# A minibinder on a strand edge of a bacterial enoyl-CoA hydratase

The binder covered an exposed β-strand of a bacterial enoyl-CoA hydratase, together with a neighboring hydrophobic pocket and a loop rich in basic residues. All structures and binding outcomes here were computational estimates, and none was measured.

Target sequence: MGSGIAAHLANVGIPTLLLDIVPRELTKEEEAKGWTLEHKQVRNRLANQALERMKKQKPAPLMAQDNLALIETGNFEDDFHRLADVDWIIEVVVENLDVKRSVFARVDEVRTSGTIVSSNTSGISIAAMEEGRSDDFKKHFLGTHFFNPPRYLKLLEIIPTEHTDPDVVAYMKLRRMRKKRLSPSNKAARCG

Starting binder, 63 residues: MHYIIPWLAWLDPELLGQDRVIIPELVRYPDGRYQLHLPTYEYDPEEDEYEPTDEEVSDEFTL

The binder's first strand paired with target Leu156 and Ile158, and the following loop laid Trp7 against target His8, Leu9 and Phe146. Each design was built on the incumbent, the best so far, and compared with it. Residues belong to the binder unless marked as the target's.

## The paired strand and its flanks

The first design combined His2Asp and Trp10Tyr. His2 had hydrogen-bonded to target Glu157, while Trp10 had packed on target Trp88, Met172, Leu174 and Arg175. The pair was predicted to diminish binding. No reliable pose emerged, though an aspartate beside that glutamate could have been repelled.

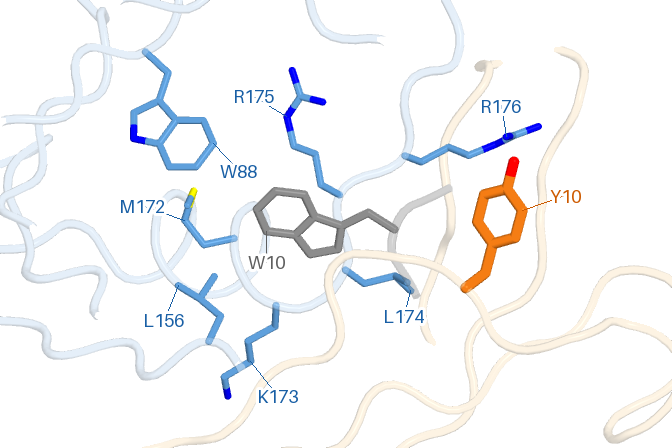
Trp10Tyr overlaid on the earlier pose near target Trp88, Met172 and Arg175, with the old side chain gray, the new one orange and target residues blue. In every panel, a dashed line is a polar contact in that particular model; the text follows the consensus of the predictions, so the two can differ.

Ile5Val trimmed a strand residue that had touched target Leu156, Ile158 and Lys173. This was predicted to boost binding, and it became the incumbent. Valine kept the strand pairing but left target Ile158. Trp7 gained a hydrogen bond to the backbone of target His8, and Trp10 withdrew from target Trp88 and Met172. The smaller side chain may have let the adjoining loop settle differently.

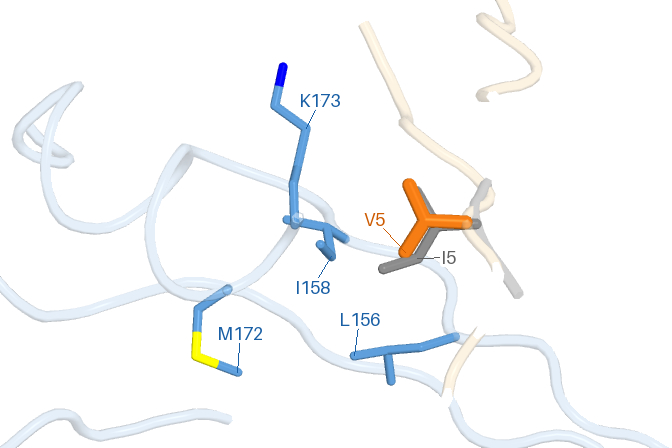
Ile5Val beside target Leu156, Ile158 and Lys173.

Glu25Asp, Tyr41His, Glu47Lys and Glu49Asp came together. Glu25 had formed a salt bridge with target Lys173 and Tyr41 had rested on target Leu174; the other two had no stable contacts. Predicted binding diminished. The complex could not be placed confidently, although a lysine near the target's basic loop seemed an unfavorable match.

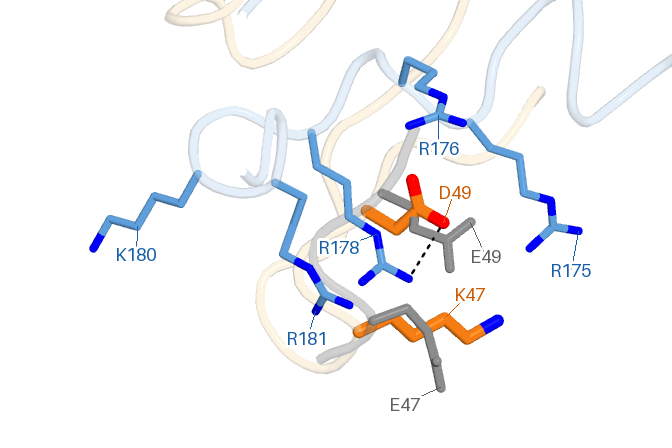
Glu49Asp and Glu47Lys near target Arg175, Arg176 and Arg178.

Next came Trp10Phe, Glu25Phe and Pro52Met. Trp10 lay on target Leu174 and Arg175, Glu25 paired with target Lys173, and Pro52 made no steady contact. These were predicted to diminish binding. The pose was uncertain, but phenylalanine could not have supplied Glu25's salt bridge.

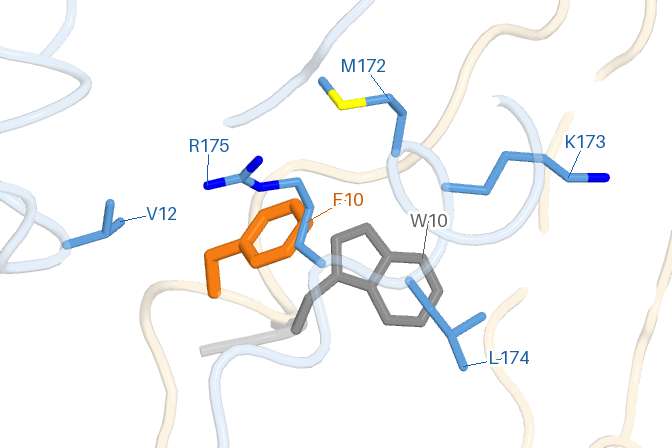
Trp10Phe overlaid on the earlier pose near target Leu174 and Arg175.

His2Arg, Ile4Pro, Trp7Phe and Trp10Lys altered the strand and loop at once. His2 and Ile4 had both touched target Glu157, Trp7 had filled the pocket, and Trp10 had covered target Leu174 and Arg175. The set was predicted to diminish binding sharply. No dependable pose resulted. Proline, which lacks an amide hydrogen, may have distorted the strand, but it was only one suspect.

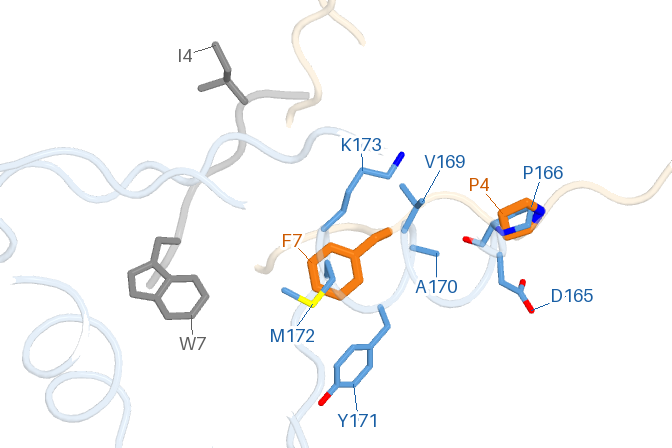
Trp7Phe and Ile4Pro overlaid on the earlier pose, with target Val169, Met172 and Lys173.

## The binder's loop and the target's basic stretch

Another design introduced Leu8Pro, Ala9Ser, Leu11Ser and Tyr50Leu. Leu8 had packed on target Val12 and Lys154, and Leu11 on target Val12 and Met177. Ala9 had no steady partner, and Tyr50 grazed target Leu174. Together they were predicted to boost binding, and all were carried forward. The pose shifted, placing Pro8 against target Val12, Arg175 and Met177. Ser9 hydrogen-bonded to the backbone of target Arg175, and Trp10 made backbone bonds with target Arg175 and Met177. This new pairing probably helped, though no single mutation could be credited.

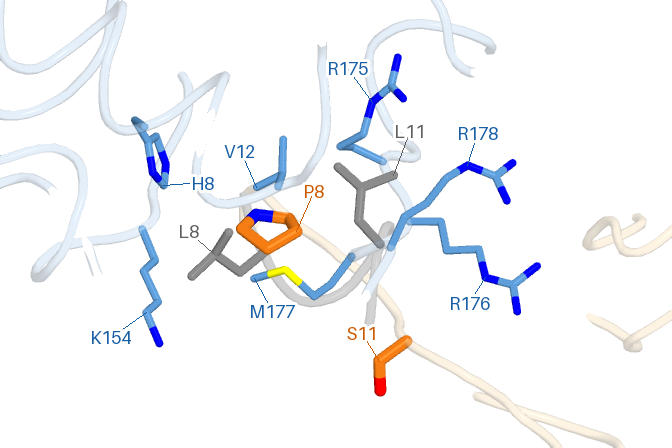
Leu8Pro and Leu11Ser near target Val12, Arg175 and Met177.

Val5Phe, Ser11Tyr, Asp12Tyr and Asp48Glu all enlarged side chains. Val5 had paired with target Leu156, Ser11 and Asp12 had brushed target Arg176, and Asp48 had formed a salt bridge with it. Modelled binding diminished greatly. Phe5 reached target Ile158 and Glu48 kept the bridge, but Trp7 lost target Arg175 and Pro8 lost target Met177. The added bulk may have displaced the loop.

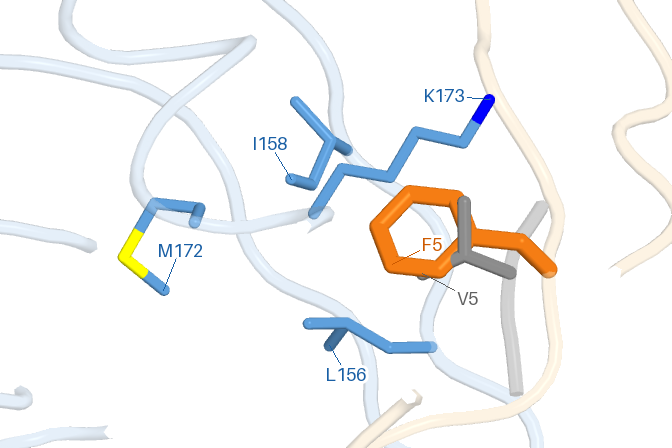
Val5Phe beside target Leu156, Ile158 and Lys173.

## Positions away from the contact surface

Asp54Gly and Glu60Leu replaced two acidic residues with no stable target contacts. The pair was predicted to boost binding and was kept. Neither new residue engaged the target, so the contacts offered no explanation.

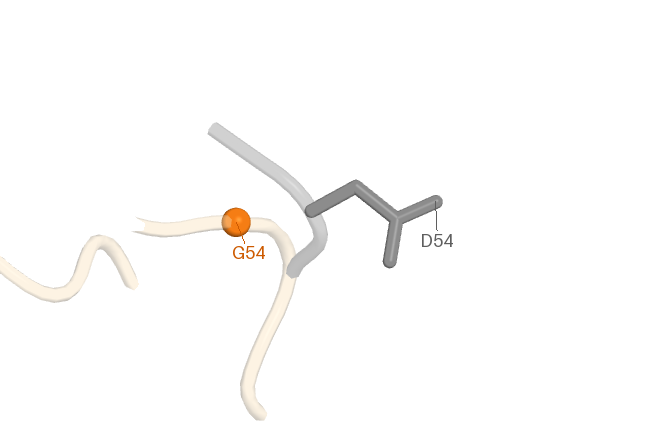
Asp54Gly, with no target residue close enough to draw.

Pro13Glu, Glu14Asp and Leu15Val changed a stretch of loop that also lacked steady contacts. Computed binding was boosted, making this the incumbent. The stretch stayed out of contact, and Ile23 lost its packing on target Leu174. Extra negative charge might have suited the basic target, but that remained conjecture.

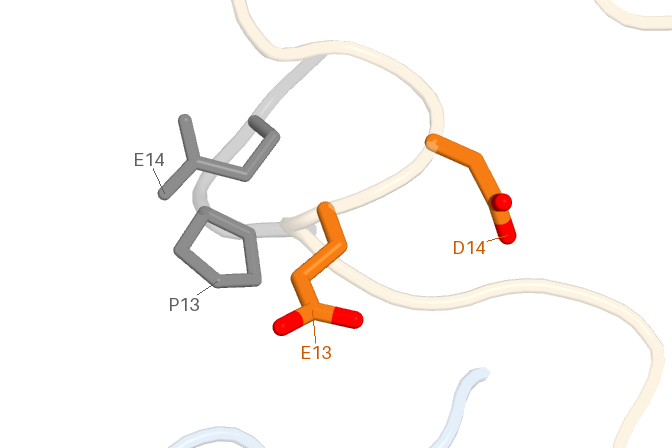
Pro13Glu and Glu14Asp, with the old binder overlaid on the new pose and no target residue close enough to draw.

## The pocket and its polar rim

His2Asn was paired with Trp10Gln. His2 had hydrogen-bonded to target Glu157, and Trp10 had packed on target Arg176 while bonding to the backbone on either side. A large drop in binding was predicted. Asn2 lost the glutamate bond, and Gln10 kept its backbone bond to target Met177 but not to Arg175. Either loss could have mattered.

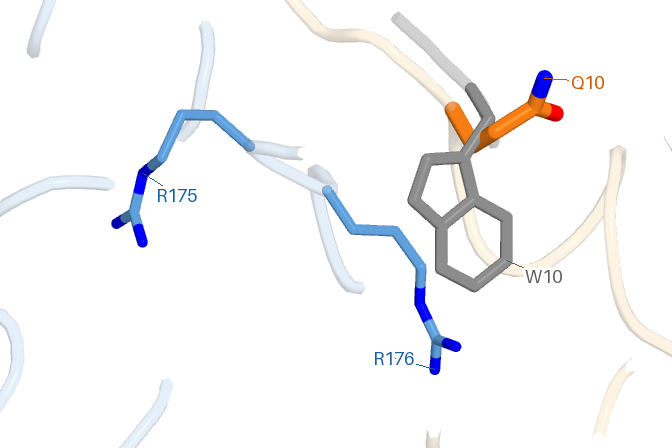
Trp10Gln beside target Arg175 and Arg176.

Glu25Asp, now alone, shortened the side chain that packed on and formed a salt bridge with target Lys173. It was predicted to diminish binding. Aspartate retained both interactions, but Asp48 lost its backbone hydrogen bond to target Arg176. Reaching the lysine with a shorter arm may have pulled the binder out of position.

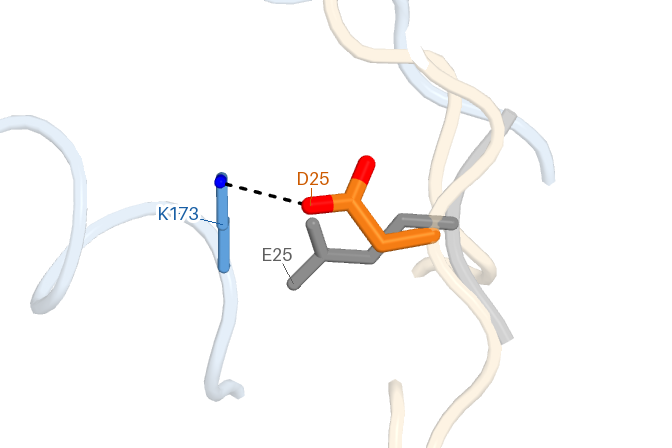
Glu25Asp beside target Lys173.

The following design carried His2Arg, Val5Ile, Trp7Phe and Asp48Gly. His2 had bonded to target Glu157, Val5 had sat on target Leu156 and Ile158, Trp7 had reached target Ile14 in the pocket, and Asp48 had bridged to target Arg176 and Lys179. The combination was predicted to diminish binding substantially. Arg2 gained a salt bridge with target Glu157, and Ile5 kept valine's contacts. However, Phe7 lost target Ile14 and the bond to target His8, and Gly48 gave up the salt bridges, losses that plausibly outweighed the gain.

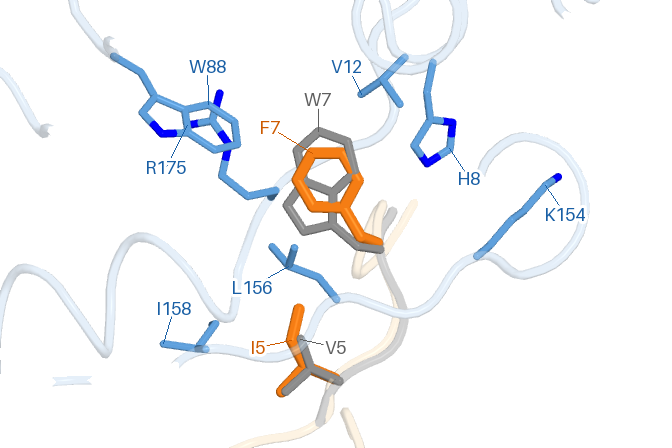
Trp7Phe and Val5Ile among target His8, Val12, Trp88 and Leu156.

Pro8Glu replaced the ring packed against target Val12, Arg175 and Met177. Predicted binding diminished. Glutamate only skimmed the surface and formed no salt bridge despite the basic neighbors, while Trp7 lost target Arg175. Proline's compact shape and rigid backbone probably mattered more here than charge.

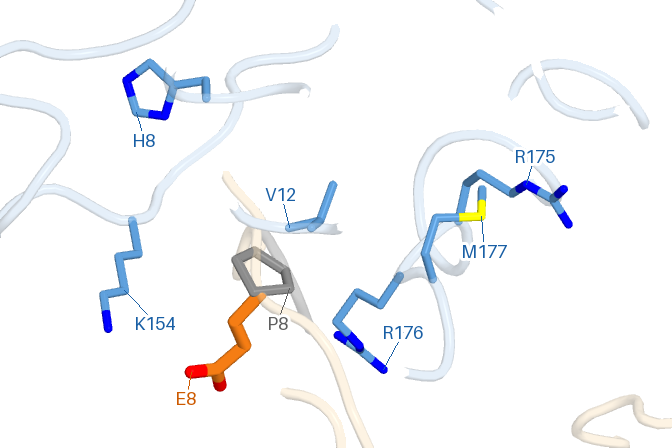
Pro8Glu near target Val12, Arg175 and Met177.

His2Tyr, Glu25Gln, Tyr41Phe and Tyr43Phe were tested together. His2 had bonded to target Glu157, Glu25 had bridged to target Lys173, Tyr41 had packed on target Leu174, and Tyr43 had grazed target Arg176. They were predicted to diminish binding markedly. The phenylalanines preserved their contacts, but Tyr2 packed without a hydrogen bond, and Gln25 offered only a neutral hydrogen bond. Those polar changes seemed the likelier cause.

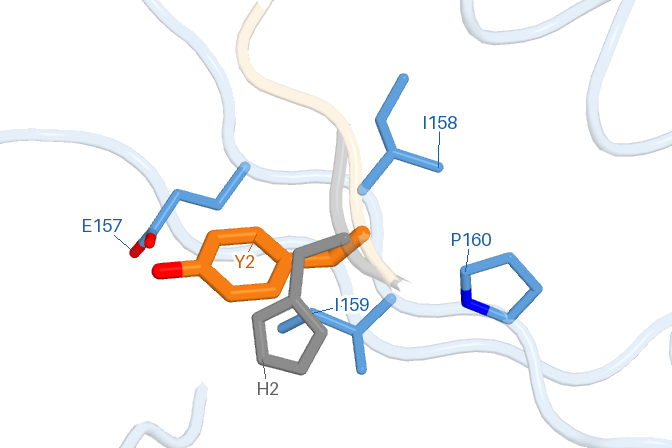
His2Tyr beside target Glu157 and Ile159.

Trp10Phe, Glu25Asp and Asp48Glu conserved the character of residues that had contacted target Arg176, Lys173, and Arg176 with Lys179, respectively. Binding was predicted to diminish steeply. Phe10 kept the backbone bonds, but Asp25 stopped packing on the lysine. Glu48 exchanged target Lys179 for Arg178 and lost its backbone bond to target Arg176. Side-chain length apparently mattered even with charge preserved.

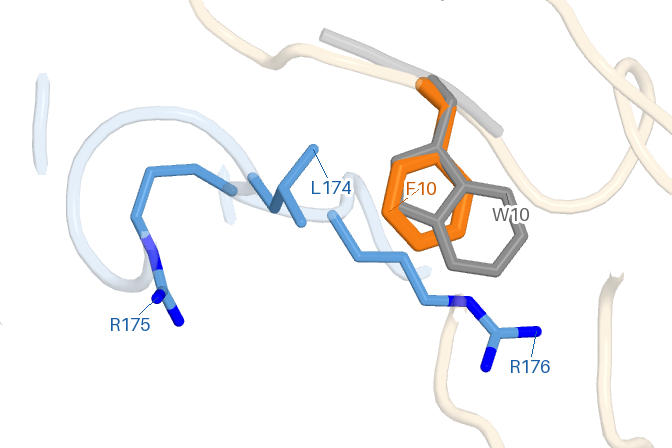
Trp10Phe near target Leu174, Arg175 and Arg176.

Tyr3His came with Asp12Asn and Ile23Ala. Tyr3 had lain across target Ile158, Pro160, Val169 and Lys173, Asp12 had bridged to target Arg176, and Ile23 had only brushed target Leu174. The model predicted greatly diminished binding. His3 kept the strand pairing but lost its packing on target Ile158 and Val169, and Asn12 lost the salt bridge. Both could have contributed.

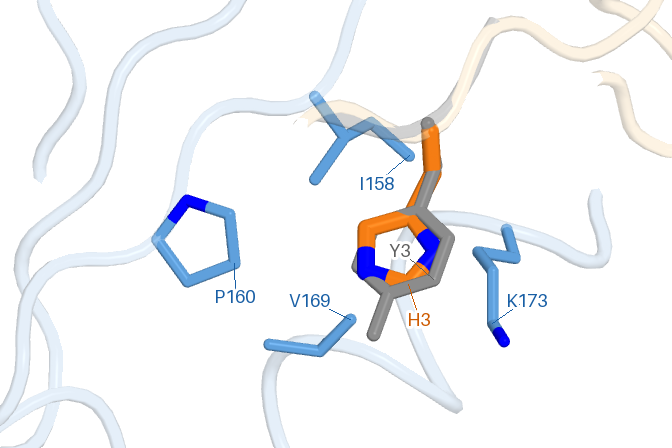
Tyr3His among target Ile158, Pro160, Val169 and Lys173.

Trp7Phe and Trp10Phe shrank the ring in the pocket and the ring on target Arg176. This was predicted to diminish binding strongly. Phe7 retained most pocket contacts but fell short of target Ile14, and Phe10 lost its backbone bond to target Arg175. Pro8, Ser11 and Asp48 also shed contacts, suggesting that one or both indoles helped to position the loop.

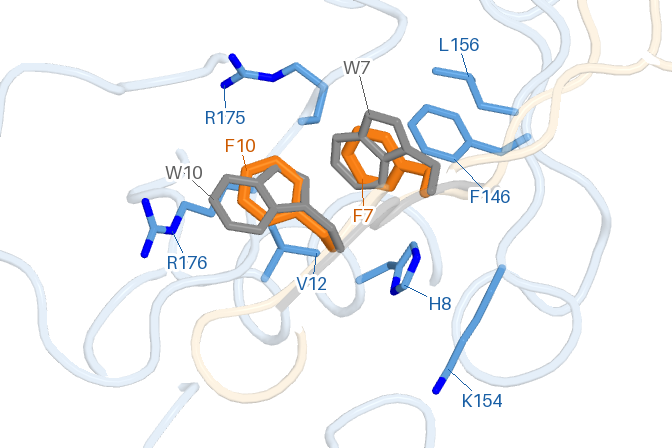
Trp7Phe and Trp10Phe near target His8, Phe146, Arg175 and Arg176.

## What the target asked of a binder

The best design carried Ile5Val, Leu8Pro, Ala9Ser, Leu11Ser, Pro13Glu, Glu14Asp, Leu15Val, Tyr50Leu, Asp54Gly and Glu60Leu. It was predicted to bind far better than the start, with a confidently modelled interface.

Final sequence: MHYIVPWPSWSDEDVLGQDRVIIPELVRYPDGRYQLHLPTYEYDPEEDELEPTGEEVSDLFTL

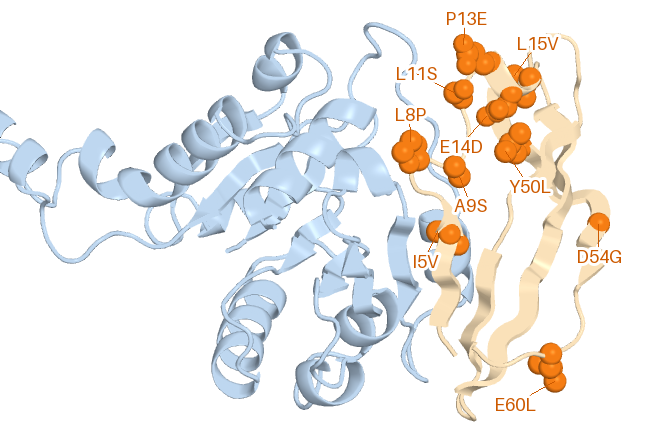
The final complex, with the target pale blue, the binder pale orange and side chains that differ from the start as orange spheres.

The predictions favored an intact strand along target Leu156 and Ile158, with His2 bonding to target Glu157, a broad ring at Tyr3, hydrophobic Ile4 and a small valine at position 5. In the loop, they favored Trp7 in the pocket, a rigid Pro8, and Ser9 and Trp10 paired with the target backbone from Arg175 to Met177. They also favored acids of particular lengths: Glu25 for target Lys173, Asp12 for target Arg176, and Asp48 for target Arg176 and Lys179.

The predictions disfavored smaller aromatics at positions 3, 7 and 10, bulky ones at 5, 11 and 12, proline in the paired strand, and neutralized or resized acids. Only Ile5Val, Glu25Asp and Pro8Glu were tested alone, so the other preferences were inferred from combinations.